Editing a nanobody against an alpha/beta hydrolase fold protein

The target is an alpha/beta hydrolase fold protein from Pseudomonadota: MNAVKPKQPDGRSAASTAALVLIPGMLNDRSIWDEVIAGVRRQLGDKVHVLVADVITQVSIADMARDAWRQLADVPAQTPCFVAGFSMGGYVALEMLSHPLRPIREAWLISTSGLPESPNSAPMREKAIASFEKDFEKAIQATARWGTFEKASEALEPLIGAMRKLGAQVAIRQTRAIMQRRDLREALRTLDVPVHVLCGKEDRITPPDLSEELSLSIPGAQLQWVEKAGHMLPLEQPAFIARSLCARLVA

The starting nanobody is: EVQLVESGGGVVQPGGSLRLSCAASGFTLRDYNNYWYRQAAGIERELIASIFSGGIANYVDSVKGRFTISRDNSENTMYLQMNSLRAEDTGLYYCAAMPPGISLELDMYWGQGTLVTVSS

Here is the predicted structure of the unmutated complex.
């Protein structure tokens, strides 16, 4: 078994009281977390070492989780670690929680689900892949509108621009990774980590029912609804997320 | 082979009621998120009511309290009960469905629409 060795302390890592791993969703780069990070910095400054996971190159959710663990390798062993996963990043966070390589103090599961992929979704997944291949620009425009609540077109442009930059092949690879994700339901029933489930009341991609089910499947999980928000919570309600994180990161 | 068929549209006076039906074949409605849209002449389709795979329902403000979305899983059919109808409710009503966790609205299953006319 290949255990990740803690890196020797450096001045930056040794100064932080917590490490926070933020995991993006499908077709997101780190910029989906920019406003949340700004909120955490305003309240907690350098007390929190913030890491954003790379989920762009991998072929499976489990591989994304493994790579996220590697980013924590430089964090001193005694520094408490926290994870927040958005959408597909929630599936990654659940993999990390189910197969931990070091203790995770608390977790946030945002706009996501604890269920495995339904076989009934396969035809629609293949249609989505075909749409990405045929007209990627149309697909990302539609995704941004569907995934947000009452956002003006120009407010969506940074989100769409990031999706455009990542490209159709990333989208297809991530879709297939989502389809092949492991069934973690038994592992979730025995999690011993405080979990916060956040869901926009207007989420049309992972609707409120999925967050309700997720919160019921994890012992002691706390579910919070976010008013006037759709699927893209880190973009739509970054202050809410930042407040939830900051309340726990140095508690 | 996948099909959604709306029925129940018609002409009704203001203050009246109608019940629309959306019968599904080729897939199980309960496993999907289900939607009602309406389209007035010259206006883009608007989402007005949703019932998600777990049974939670959402409504836009203009219909909240007057319209009720429901599903009969044994009949694989979704309904929209429309009460206190107003002239501005006139339009073509579509049902739609999509599995949870899919982000592309473009790939929904759609019905062909049923016309509702509210006129005195």
């Amino acid at each position: 078994m290949n255990a990740v060795k803690p890196k020797q302390p450096d001045g930056r890592s040794a100064a932080s009281t917590a490490a926070l791993v933020l995991i993006p969703g499908m077709l997101n780069d780190r910029s989906i977390w920019d406003e949340v990070i700004a909120g955490v910095r305003r309240q907690l400054g350098d007390k929190v070492h913030v890491l954003v996971a790379d989920v762009i190159t991998q072929v499976s959710i489990a591989d994304m989780a493994r790579d996220a663990w590697r980013q924590l390798a430089d964090v001193p062993a005694q520094t408490p670690c926290f994870v927040a996963g958005f959408s597909m990043g929630g599936y990654v966070a659940l993999e990390m929680l189910s197969h931990p390589l070091r203790p995770i103090r608390e977790a946030w599961l945002i706009s996501t689900s604890g269920l495995p992929e339904s076989p009934n979704s396969a035809p629609m997944r293949e249609k989505a892949i075909a749409s990405f291949e045929k007209d990627f620009e149309k697909a990302i425009q539609a995704t941004a509108r569907w995934g947000t609540f009452e956002k003006a077109s120009e407010a969506l442009e940074p989100l769409i621009g990031a999706m455009r930059k990542l490209g159709a092949q990333v989208a297809i690879r991530q879709t297939r990774a989502i389809m092949q994700r492991r069934d973690l339901r038994e592992a979730l029933r025995t999690l011993d980590v405080p979990v916060h489930v956040l869901c926009g009341k207007e989420d049309r991609i992972t609707p409120p029912d999925l967050s309700e089910e997720l919160s019921l499947s994890i012992p002691g999980a706390q579910l919070q609804w976010v008013e006037k928000a759709g699927h893209m919570l880190p973009l739509e309600q970054p202050a809410f997320i930042a407040r939830s994180l900051c309340a726990r990161l140095v508690a | 082979e996948v099909q959604l068929v709306e029925s129940g549209g018609g002409v009704v006076q203001p203050g009246g009621s109608l019940r629309l039906s959306c019968a599904a074949s080729g897939f199980t409605l309960r496993d999907y998120n289900n939607y009602w849209y309406r389209q007035a002449a010259g206006i883009e389709r608007e989402l007005i009511a949703s019932i998600f795979s777990g049974g939670i329902a959402n409504y836009v403000d203009s219909v909240k309290g007057r319209f009720t979305i429901s599903r009969d899983n044994s009949e694989n059919t979704m309904y929209l009960q429309m009460n206190s109808l107003r002239a501005e409710d006139t339009g073509l009503y579509y049902c739609a469905a999509m599995p949870p966790g899919i982000s592309l609205e473009l790939d929904m299953y759609w019905g062909q629409g049923t016309l509702v006319t509210v006129s005195s």

All structures and binding outcomes here are predictions from modeled complexes of target and binder, not measurements.

Problem. After the binder edit M108→G in CDR3, how well does the nanobody bind?

Solution. It is predicted to bind less well, so the starting design remains the current lead. M108 rests against target W146, and the edited binder cannot be placed reliably. Glycine has no side chain, so it probably leaves part of that aromatic ring uncovered.

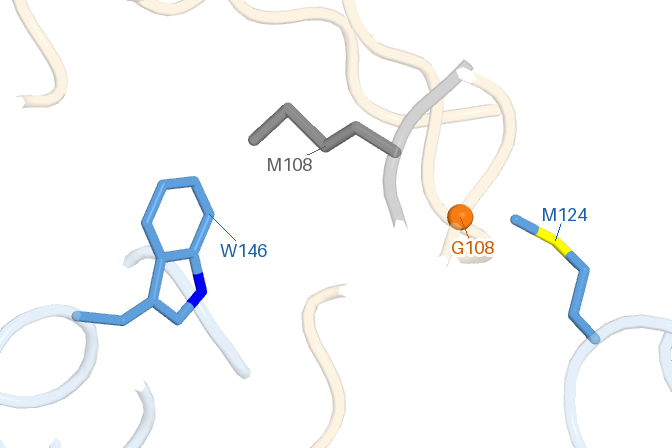
M108→G beside target M124 and W146, with the old side chain in gray, the new in orange and target residues in blue. Throughout, dashed lines are the polar contacts of just the one model drawn; some don't hold up in repeat predictions, and the text doesn't count them.

Problem. What effect do I102→L and L104→V, both in CDR3, have on recognition of the target?

Solution. Predicted recognition suffers, and both edits are dropped. In the current lead, I102 lies against target M124 and R125, and L104 against target A128, F132 and A139. The new design has no dependable pose. Both replacements are hydrophobic, which suggests that shape matters, but their effects cannot be separated.

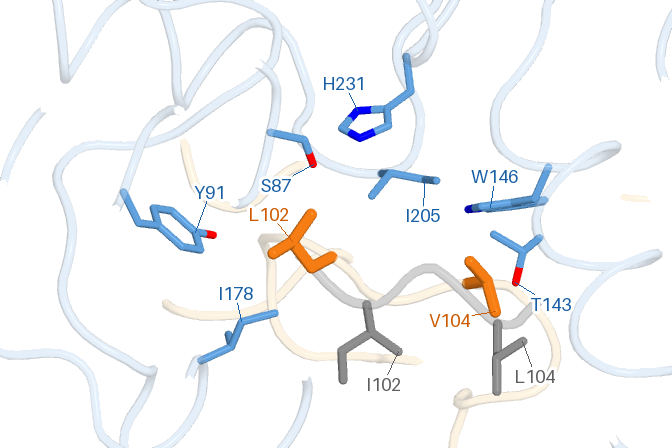
I102→L and L104→V, with target residues including T143, W146 and I205.

Problem. Does a design with G54→D in CDR2 and G101→L in CDR3 outperform the current lead?

Solution. No, it is predicted to bind far worse and is discarded. Both glycines make backbone hydrogen bonds, G54 to target D209 and G101 to target R125 and I205. Aspartate might repel D209, and leucine might crowd a close backbone approach. With no trustworthy pose for the pair, either could be responsible.

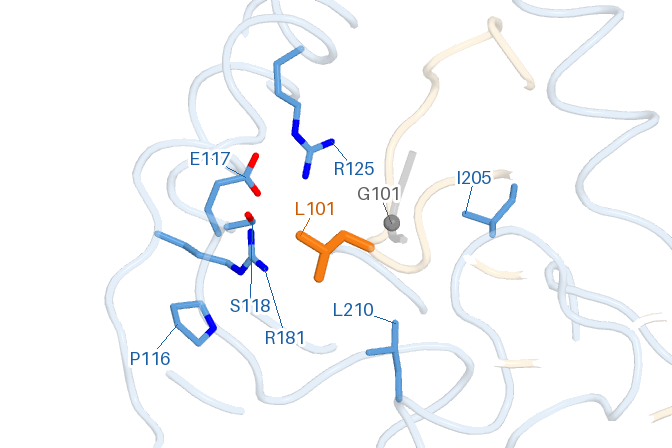
G101→L, with target residues including R125, I205 and L210.

Problem. How well does the nanobody bind after Y32→R in CDR1?

Solution. Less well, by prediction, so tyrosine stays. Y32 hydrogen-bonds to the backbone of target N120, whereas arginine finds no lasting partner. The binder shifts, gaining contacts with target P207, D209 and T143, but its P99, G101 and I102 lose contacts with target S121, R125 and M124, respectively. The tyrosine may help keep CDR3 seated.

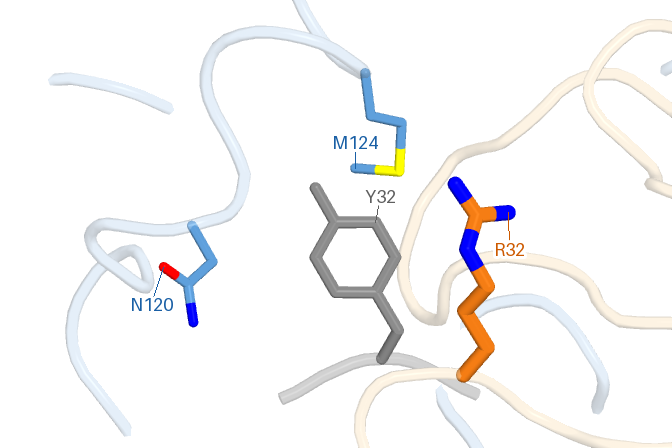
Y32→R beside target N120 and M124.

Problem. How does F52→K in CDR2 affect recognition?

Solution. Modeled recognition suffers greatly, and the edit is dropped. F52 lies against target P207 and P208, while the lysine design has no reliable placement. Proline rings pair well with aromatic faces, and a flexible, charged chain is probably a poor substitute.

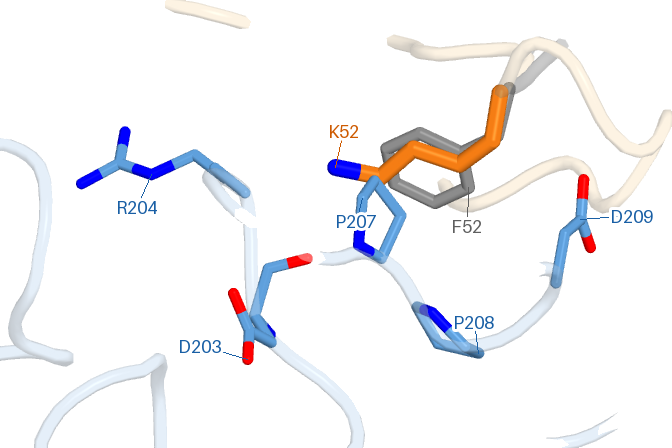
F52→K laid onto the earlier design's pose, near target P207, P208 and D209.

Problem. Does L104→W in CDR3 give a design that outperforms the current lead?

Solution. No, the two are predicted to perform alike, and leucine stays. Leucine packs against target A128, F132 and A139, while tryptophan only grazes the first two. The extra hydrophobic bulk seems to add no useful packing.

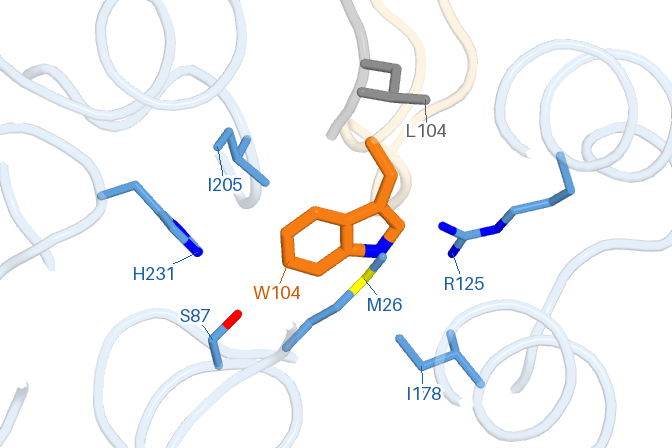
L104→W with the old binder laid onto the new pose, showing target residues including R125, I178 and I205.

Problem. With P99→I in CDR3, how well does the nanobody bind?

Solution. It is expected to bind about as well as before, and the current lead stands. Either residue contacts target S121 and M124. Binder Y32 and M98 gain contact with target M124, while M98 loses target W146. These changes may roughly cancel.

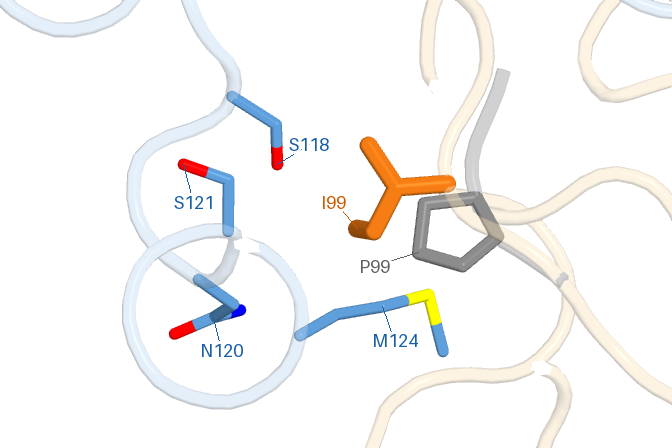
P99→I beside target S118, N120, S121 and M124.

Problem. What does P100→R in CDR3 do to recognition?

Solution. Recognition is predicted to suffer, so proline stays. P100 only brushes target I205 and L210, and the arginine design has no convincing pose. Such light contacts do not explain the loss. Proline may shape the loop, or arginine may not fit.

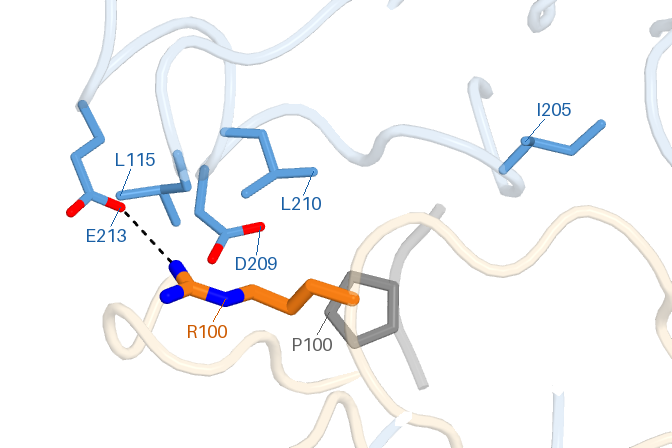
P100→R, with target residues including I205, D209 and L210.

Problem. Does combining I56→R in CDR2 with S103→A in CDR3 beat the current lead at binding?

Solution. Yes, it is predicted to bind better and becomes the current lead. I56 touches target P208 and D209, with a backbone hydrogen bond to the latter; in this model arginine keeps only P208. Binder position 103 contacts target I205 before and after. Elsewhere, binder F52 loses target P208, and binder L104 loses target F132.

These contacts do not account for the gain. Arginine may suit the nearby acidic target residues D209 and E212, and alanine the nonpolar I205, but neither edit is tested alone.

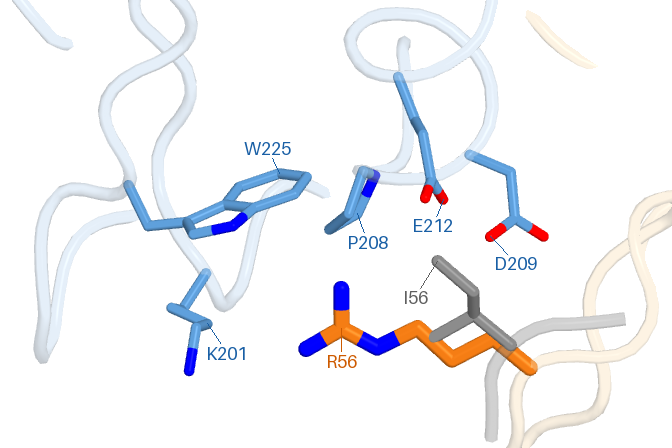
I56→R, with target residues including P208, D209, E212 and W225.

Problem. After S53→F in CDR2, how well does the nanobody bind?

Solution. About as well as before, by prediction, so the edit is not kept. Serine has no consistent target contact, while phenylalanine reaches target D209 and L210. The cost of covering a charged aspartate may offset the added packing.

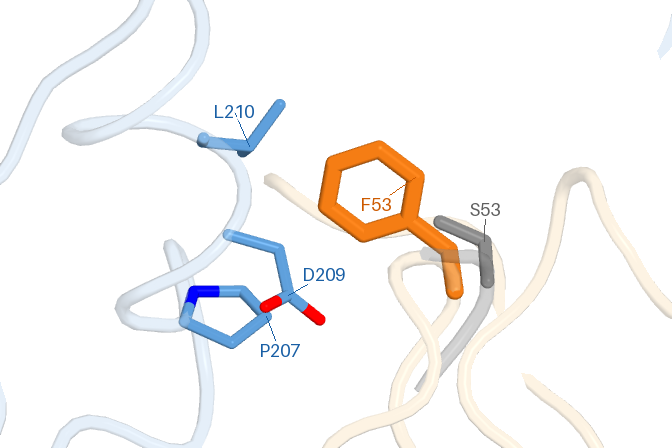
S53→F beside target P207, D209 and L210.

Problem. How does recognition respond to Y35→T in CDR1 together with E105→D in CDR3?

Solution. Predicted recognition falls sharply, and neither edit is kept. Both original residues lean on target W146. Aspartate retains that contact but threonine does not, and binder F52 regains target P208. Losing the tyrosine ring beside W146 is a plausible cause, though the shorter acid may also contribute.

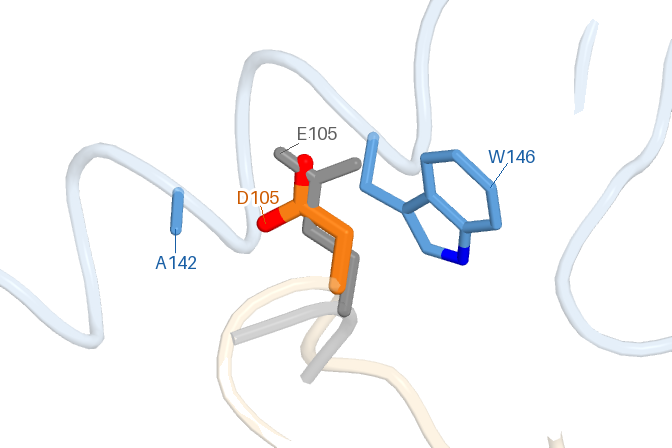
E105→D beside target A142 and W146.

Problem. Does the design with D31→Y in CDR1 outperform the current lead?

Solution. No, their computed binding is similar, and aspartate stays. Its hydrogen bond to target N120 gives way to a glancing touch, and binder framework residue L47 loses contact with target W146. Neither interaction appears decisive here.

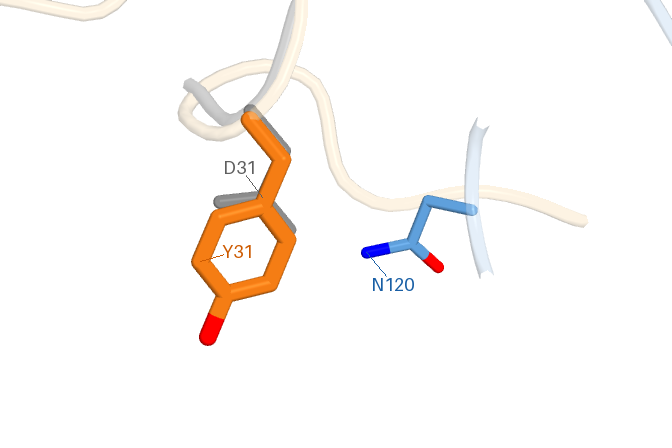
D31→Y beside target N120.

Problem. How well does the nanobody bind after G101→M and A103→V, both in CDR3?

Solution. It is expected to bind far less well, and the pair is discarded. G101's backbone hydrogen bonds to target R125 and I205 give way to methionine packing against target M124 and R125. Binder position 103 moves from target I205 to K127 and A128. As the pose changes, binder D31 and Y32 lose their bonds to target N120, and binder L47 leaves target W146.

Both designs that replace G101 fare very poorly, suggesting that a large side chain obstructs its backbone bonds, although each carries a second edit.

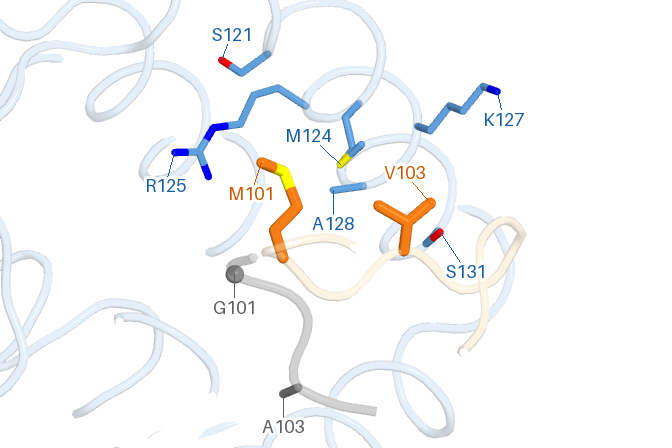
G101→M and A103→V with the old binder laid onto the new pose, near target M124, R125, K127 and A128.

Problem. What is the effect of F52→Y in CDR2 on recognition?

Solution. Predicted recognition improves, and this design becomes the current lead. Both rings rest on target P207, so the contacts leave the gain unexplained. Unlike lysine, tyrosine preserves the aromatic face, and its hydroxyl may suit the polar surroundings.

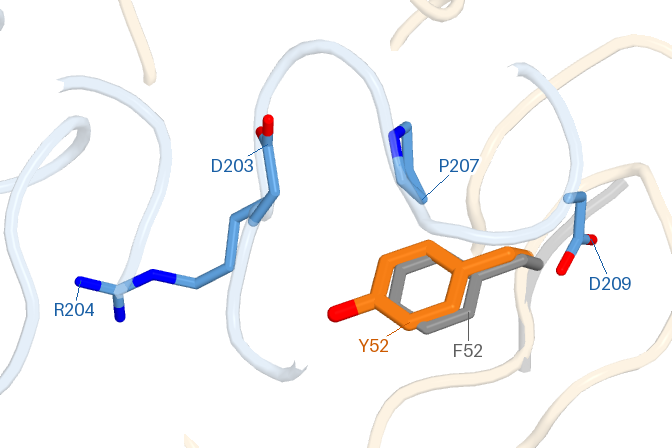
F52→Y beside target D203, R204, P207 and D209.

Problem. Does the design with L104→N in CDR3 outperform the current lead?

Solution. Yes, its modeled binding is better, and the edit is carried forward. Leucine touches target A128 and A139. Asparagine hydrogen-bonds to target T143 and the backbone of A139, and packs against target A142 and T143. Binder M98 gains target M124, while binder A103 loses target I205 and binder D107 loses a bond to the backbone of target A128.

The small amide probably satisfies polar groups that leucine and valine cannot bond to, and that the bulky tryptophan does not engage.

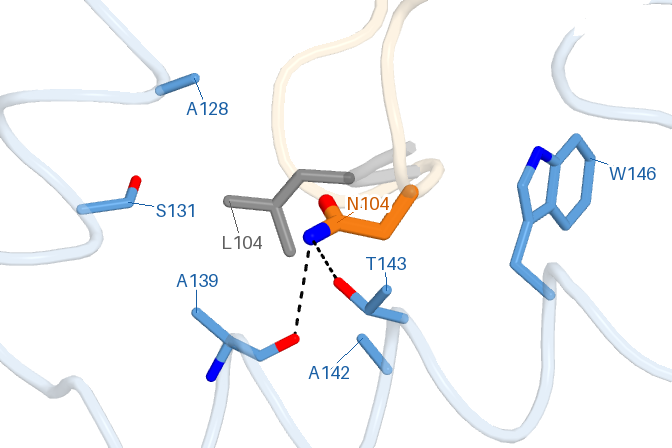
L104→N, with target residues including A139, A142 and T143.

Problem. After M98→L in CDR3, how well does the nanobody bind?

Solution. Far less well, by prediction, so methionine stays. M98 packs against both target M124 and W146, whereas leucine scarcely reaches either. Although both side chains are hydrophobic, spanning this gap seems to need methionine's longer, flexible chain.

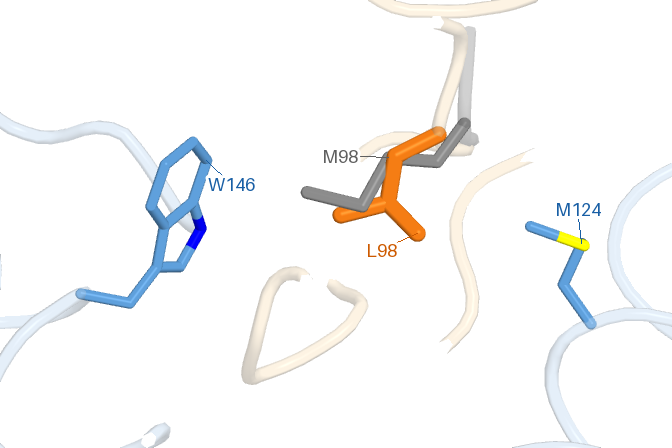
M98→L beside target M124 and W146.

Problem. How does E105→R in CDR3 affect recognition?

Solution. Computed recognition suffers badly, and glutamate stays. Arginine still contacts target W146, and binder A103 regains target I205. However, binder M98 loses target M124, and binder N104 loses its bond to target A139 and its packing against A142. The longer, oppositely charged side chain may unsettle the loop. The earlier design with aspartate also fares poorly, so charge alone may not suffice, though Y35→T clouds that comparison.

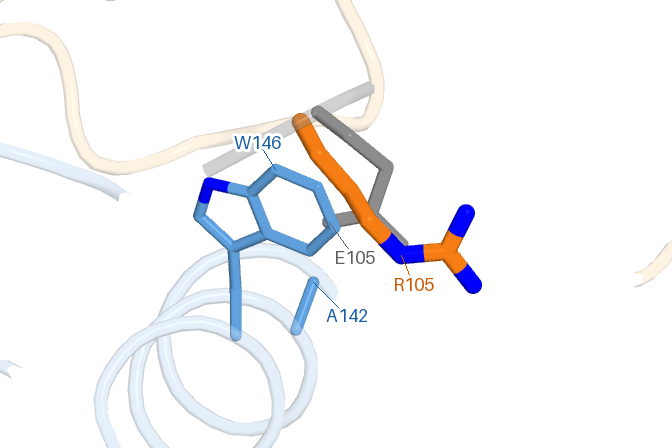
E105→R beside target A142 and W146.

The best design overall carries F52→Y, I56→R, S103→A and L104→N. Its interface is modeled with confidence, and it is predicted to bind far better than the start.

Its sequence is: EVQLVESGGGVVQPGGSLRLSCAASGFTLRDYNNYWYRQAAGIERELIASIYSGGRANYVDSVKGRFTISRDNSENTMYLQMNSLRAEDTGLYYCAAMPPGIANELDMYWGQGTLVTVSS

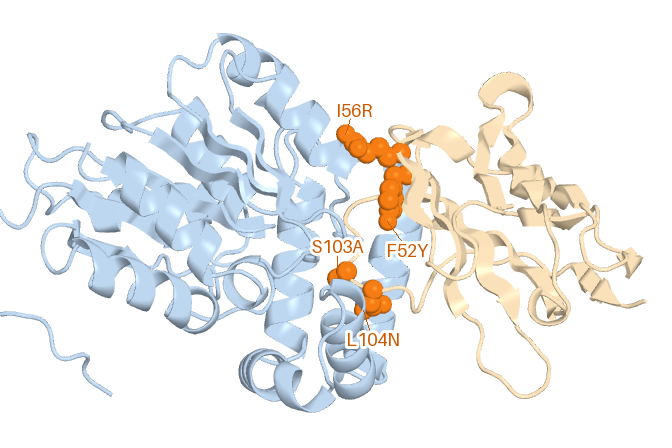
The whole final complex, with the target in pale blue, the binder in pale orange and side chains that differ from the start as orange spheres.

The predictions favor a binder that surrounds target W146 with its own Y35, L47, M98, E105 and M108, with M98 also reaching target M124. In CDR3 they favor glycine at 101 for backbone bonding and a small amide at 104 for target A139 and T143. In CDR2 they favor an aromatic ring at 52, preferably tyrosine, against target P207, while binder G54 and G55 bond to target D209. Binder R56 and A103 are favored as a pair, and in the final model R56 forms salt bridges with target D209 and E212. Binder Y32 holds the backbone of target N120.

The predictions argue against positive charge at binder positions 32, 52, 100 and 105, and against shorter side chains at 98 and 108. On the weaker evidence of paired edits, they also discourage shrinking 35 or enlarging 101. Added bulk at 31, 53, 99 or 104 is tolerated but brings no predicted gain.